# Side-chain swaps in a minibinder against a DUF86 protein

The target is a DUF86 domain-containing protein from a Phycisphaerae bacterium.

Target sequence: MSPRSPLARLDDMLEAVEKILRYTAGMTSDQLQADAKTLDAVIMNFSVLGEAASAVPDGIQSRWPDIPWRVITDMRNVITHQYFKVSPEILWETIQTQAPPLAEQLRDLVRTLEGESP

Starting binder: MSYDKFEIERLIEELIEEGLIEEVDDYYIFKTDEKTAEYLRRLAERVAREYPDEEIEVYAEGDEFALKKSDSPIFLQLLFLIIMAVYNYRRRR

Predicted starting complex, target first:
Amino acid sequence: MSPRSPLARLDDMLEAVEKILRYTAGMTSDQLQADAKTLDAVIMNFSVLGEAASAVPDGIQSRWPDIPWRVITDMRNVITHQYFKVSPEILWETIQTQAPPLAEQLRDLVRTLEGESP
Amino acid sequence: MSYDKFEIERLIEELIEEGLIEEVDDYYIFKTDEKTAEYLRRLAERVAREYPDEEIEVYAEGDEFALKKSDSPIFLQLLFLIIMAVYNYRRRR
């Protein structure tokens, strides 16, 4: 299987983060914890996010060091190995405090790389 | 579960070298500000109540937040969130 382009990986990350934000918009932590369908969709998109991050080339990661690439990748590894032990409360705090700035960083990154494409 | 031992350990080492994390005995001590340390304490206490069998041990005083090391999946998730919060603090300095 040929590797996907770096831009495609970054688009996957951005889409995953935007879905997480959209699915949880207007919810409280208790509402997310009680909504198994939304929680499952959020967990899946964090896994997609981490998987895509792990495939972004080091050369790109080094250009955006403020993005916590290693943390994002490691979170996917935990989710993959311990799916039934993923904490809705920790996910909620991650969404509230970390997902919005990450989405903004990814939008800027994608825009920059698209300007460099032939 | 040893899936992350090289990635997370290297990240922690970098933060220790920057003076944002200190490793003392069985604890990671995170250097931040008083507002962030109190926020992290309250978060960790909520998680500890939700997962009492995970034995989450946390302490905060002033601008420091201490978390006892563990191999549990809940601890790792909490650790990731705390590290992201420290990244945000570092960026603002």

All structures and binding changes here are computed predictions, not measurements.

## Contacts with target R70, V71 and S87

The first mutant, E14M, replaces a glutamate in binder helix 1 that forms a salt bridge with target R70. Next to the starting design, it is predicted to bind about equally well. Methionine finds no lasting contact, so the bridge seems dispensable. The starting design remains the current lead.

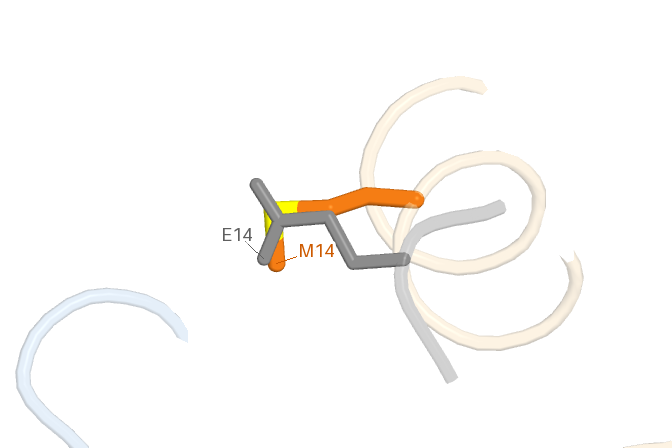
E14M with the old binder overlaid on the new pose, old side chain gray and new orange; target residues, blue in close-ups, are too distant to appear. Only one of the repeated predictions is pictured each time, with dashes for its possible hydrogen bonds; only those that persist from model to model count as bonds in the text.

M84A shortens a helix 3 side chain that rests against target P68, V71 and Q98. Following this swap, predicted binding is essentially unaltered, and the lead stands. Alanine keeps only Q98, while binder I74 meets target K85. A long side chain is apparently optional here.

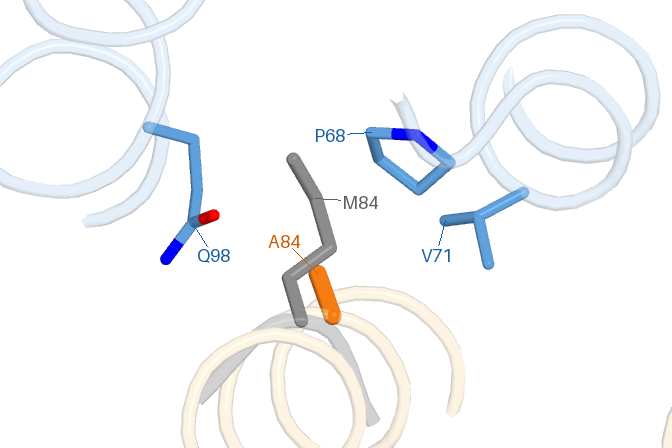
M84A with target P68, V71 and Q98.

Y51N changes a binder loop tyrosine that leans on target S87. In the prediction, this mutant is probably indistinguishable from the current lead, so Y51 stays. Asparagine has no steady partner, and binder P73 loses touch with target K85, suggesting that neither lost contact carries much weight.

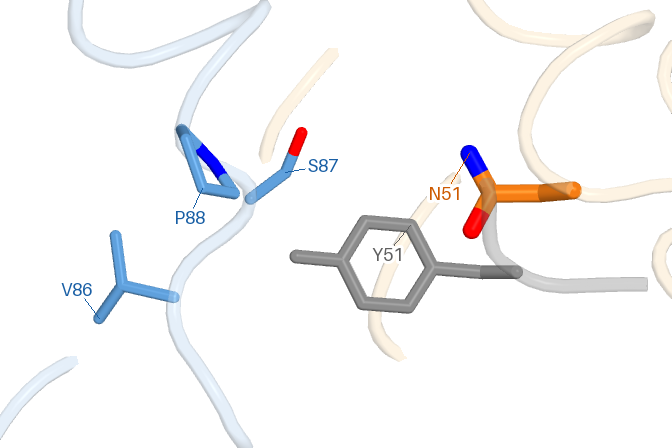
Y51N beside target V86, S87 and P88.

## The middle and end of helix 3

F80Y adds a hydroxyl to a binder ring lying against target V71, D74, M75 and V78. The mutant is expected to bind on par with the current lead and is not kept. Tyrosine loses M75, while binder R90 gains a hydrogen bond to the target's P65 backbone and a salt bridge with D66. These changes may offset each other.

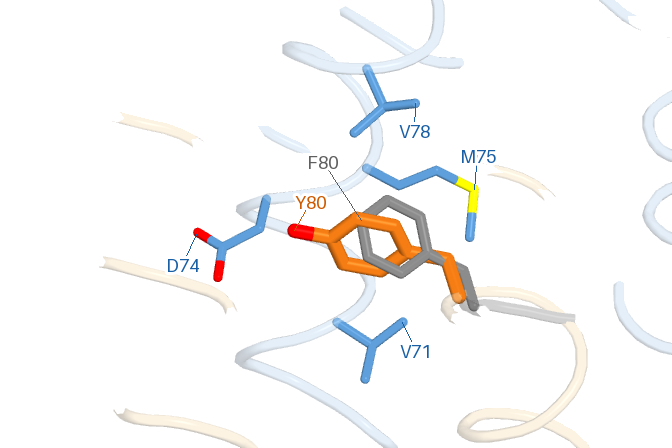
F80Y among target V71, D74, M75 and V78.

F80L replaces the same ring, on the same patch, with a smaller, branched side chain. What this swap does is boost predicted binding, and the mutant becomes the current lead. Leucine keeps all of phenylalanine's partners. Meanwhile, binder D4 reaches target N77 and V78, and the backbone of binder E7 hydrogen-bonds to target R70. Perhaps leucine covers this largely hydrophobic patch while letting helix 1 settle closer than either aromatic ring allows.

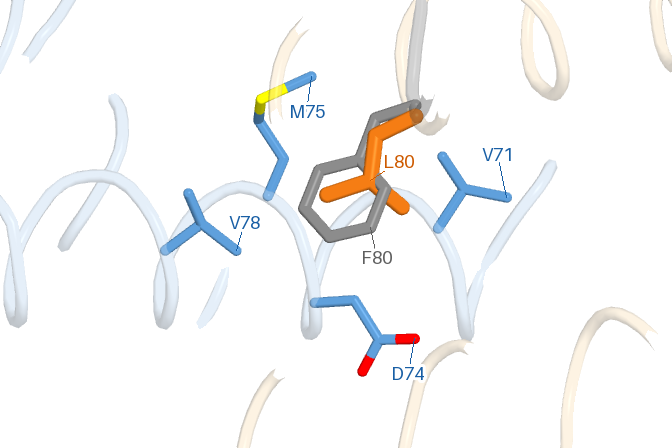
F80L among target V71, D74, M75 and V78.

L81N puts a polar amide where the binder touches target I90, E93 and T94. Compared with the current lead, the mutant is predicted to bind worse, so L81 stays. Asparagine keeps I90 and hydrogen-bonds to T94 but loses E93. Among other shifts, binder Q77 loses its hydrogen bond to the target's K85 backbone. The new bond probably cannot repay the cost of removing water from an amide and giving up hydrophobic contact.

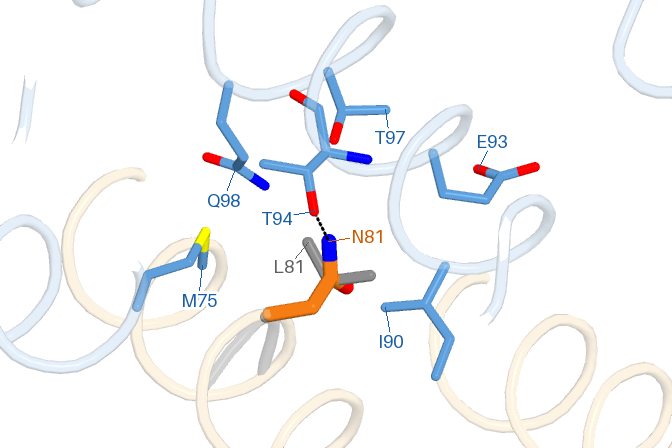
L81N with nearby target residues, including I90, E93 and T94.

R90Q removes a charge near the end of helix 3, where arginine only grazes target P65 and D66. After the swap, modelled binding is about the same, and R90 is retained. Glutamine makes no stable contact, while binder Y39 gains one with target E93. The arginine seems to contribute little.

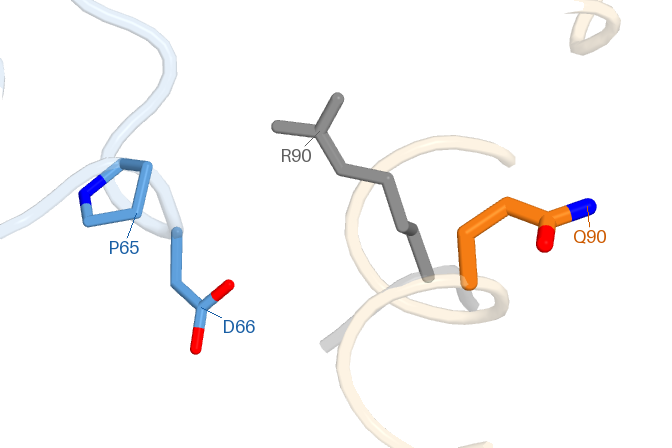
R90Q near target P65 and D66.

## Contacts with target E89, H81 and P68

E50K reverses the charge of a helix 2 glutamate that sits against target E89, another acid. The prediction is that this mutant probably binds more tightly, and it becomes the current lead, carrying F80L/E50K. Lysine still touches E89 and now forms a salt bridge with it, while binder Y39 gains contact with target E93. The likely reason is that repulsion has become attraction.

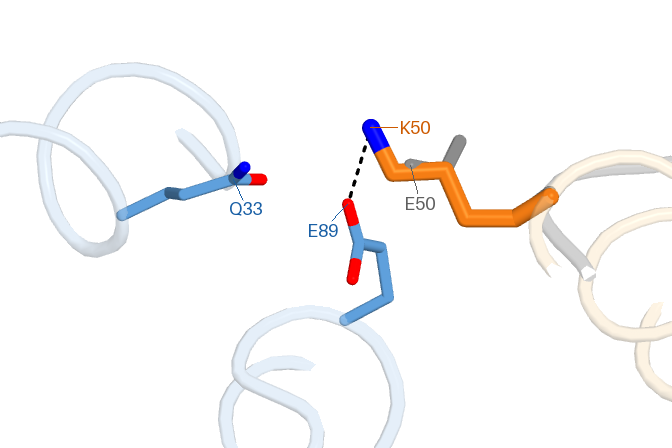
E50K with target Q33 and E89.

D4E lengthens a helix 1 acid that touches target N77, V78 and H81 and hydrogen-bonds to the histidine. Binding is expected to match the current lead, which keeps D4. Glutamate makes the same contacts, so its extra reach apparently adds nothing.

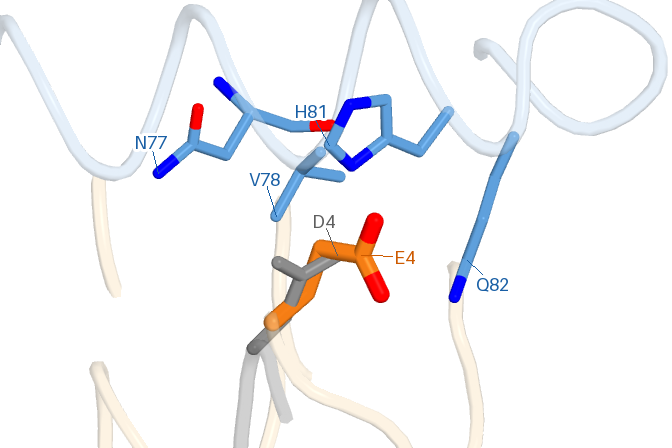
D4E with target N77, V78, H81 and Q82.

M84L revisits the helix 3 methionine, which now contacts target V71 and Q98. The swap leaves predicted binding much as it was and is not adopted. Leucine adds target P68 and M75, but binder Y87 loses target V71 and binder R90 loses its bond to the target's P65 backbone. Together with the earlier alanine, this suggests that the position tolerates nonpolar side chains of different sizes.

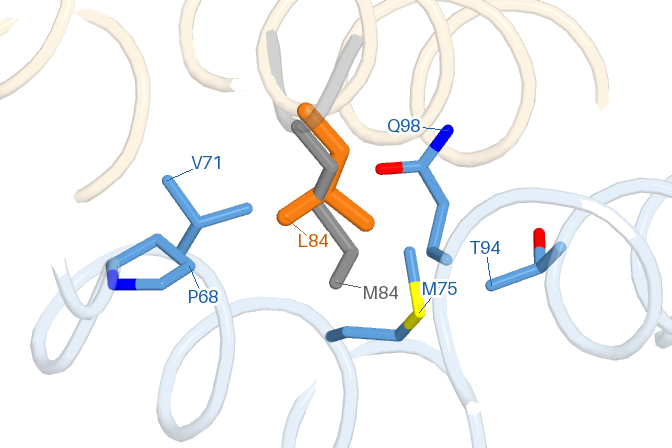
M84L among target P68, V71, M75, T94 and Q98.

## Along helix 3

Q77Y/Y87I changes both ends of the helix. Binder Q77 hydrogen-bonds to the target backbone at K85 and S87 and touches V86 and I90, while binder Y87 lies against target P68 and V71. Next to the current lead, this mutant is predicted to bind far worse, and it is dropped.

The new Y77 contacts target M75, I79, V86, I90 and L91 but makes neither backbone bond, and I87 only skims target D66, P68 and V71. Binder Y39, L80 and R90 also lose contacts. Exchanging a well-placed amide for a bulky ring plausibly unseats the helix, but the cost cannot be assigned to either swap alone.

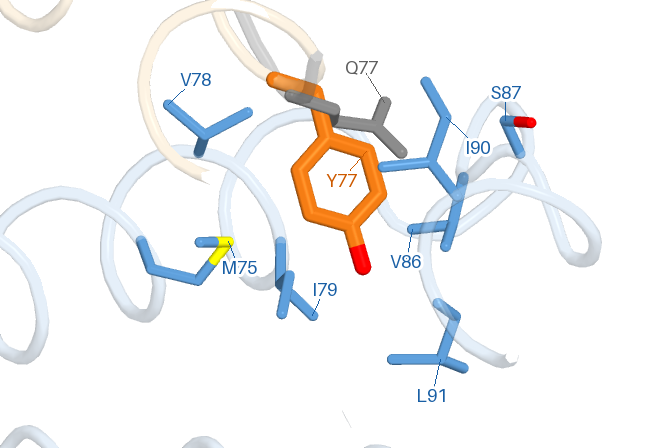
Q77Y with surrounding target residues, including M75, V86, S87 and I90.

L78T places a smaller, more polar residue where the binder just brushes target I90. Following the swap, predicted binding is reduced, so L78 stays. Threonine brushes I90 too, and the contacts do not explain the loss. One possibility is that threonine, a poorer helix former, supports the binder's own fold less well.

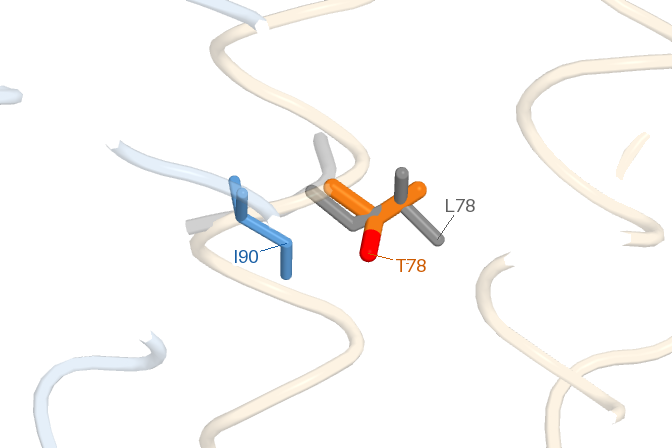
L78T beside target I90.

L76R introduces a charge at a helix 3 leucine with no consistent target contact. In the model, this mutant is probably looser than the current lead, and it is set aside. Arginine reaches target V78, as does binder Q77, but binder D4 loses its contacts with target V78 and H81, including the hydrogen bond. The long, charged side chain may crowd helix 1 away.

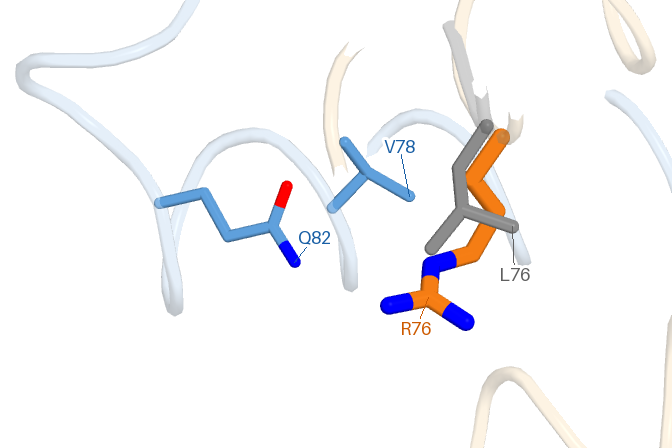
L76R with target V78 and Q82.

## The charged flanks of the interface

R10A/Y39R removes a helix 1 arginine close to the like-charged target R70 and replaces a helix 2 tyrosine that touches and hydrogen-bonds to target E93. The mutant is expected to bind more strongly than the current lead, and both swaps are carried forward.

Binder A10 hardly reaches target R70, while binder R39 forms a salt bridge with target E93 and touches T97. Elsewhere, binder R46 gives up its own bridge to E93, and binder E7 and Y51 lose hydrogen bonds. Relieved repulsion and the new charge pair could each help, but neither swap is tested alone.

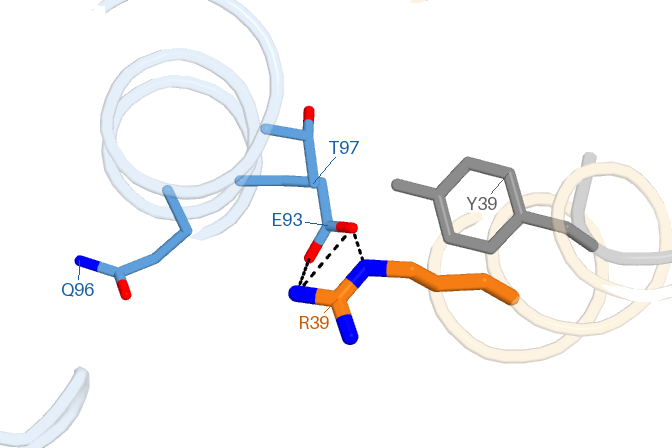
Y39R with target E93, Q96 and T97.

D4E/P73A lengthens the binder acid facing target N77, V78 and H81 and replaces a helix 3 proline resting on target Q82 and K85. Together, the swaps leave computed binding about where it was, and neither is kept. Glutamate fits less closely against H81 but preserves the hydrogen bond, and alanine retains proline's partners. The proline ring does not appear essential.

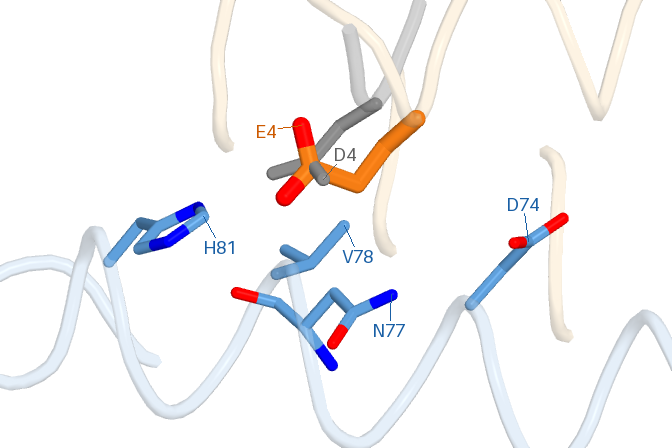
D4E with target D74, N77, V78 and H81.

E54D shortens a binder loop acid that forms a salt bridge with target K85. Beside the current lead, the mutant is predicted to bind about equally well, so E54 stays. Aspartate keeps the bridge, perhaps because the flexible lysine accommodates either length.

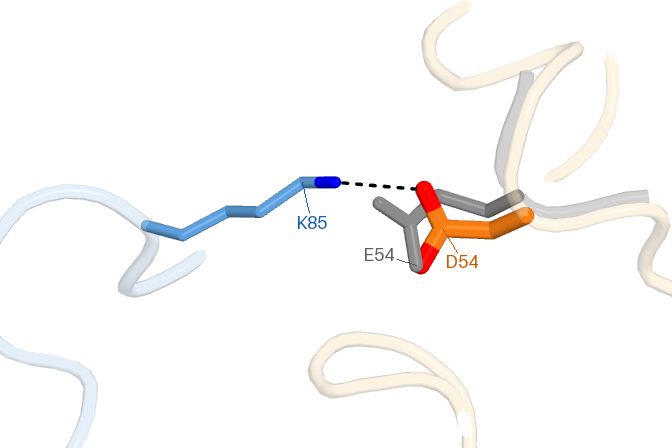
E54D beside target K85.

## What this target wants from a binder

The best design overall carries R10A/Y39R/E50K/F80L and is predicted, with a confidently modelled interface, to bind far better than the start.

Final binder: MSYDKFEIEALIEELIEEGLIEEVDDYYIFKTDEKTAERLRRLAERVARKYPDEEIEVYAEGDEFALKKSDSPIFLQLLLLIIMAVYNYRRRR

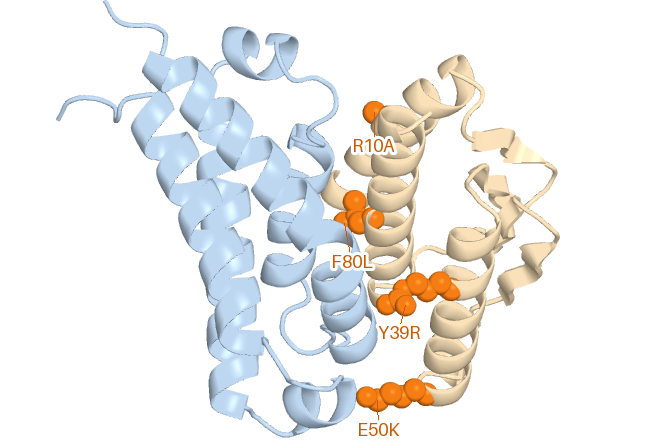
The final complex, with the target pale blue, the binder pale orange and side chains that differ from the start as orange spheres.

The predictions favor a hydrophobic center on binder helix 3, with leucine at 80 against target V71, M75 and V78, and leucine at 81 against target I90 and T94. They also favor keeping binder Q77, which bonds to the target backbone, and Y87, although these are only tested together.

Around that center, they favor complementary charges: lysine at binder position 50 opposite target E89 and, as a pair, arginine at 39 opposite target E93 with a small neutral residue at 10 near target R70. Binder positions 4, 14, 51, 54, 73, 84 and 90 tolerate the swaps tried.

The predictions argue against an acid facing target E89, a polar amide at binder position 81, arginine at 76 and threonine at 78. The leucines at 76 and 78 show that a residue can matter to predicted binding even when it scarcely meets the target.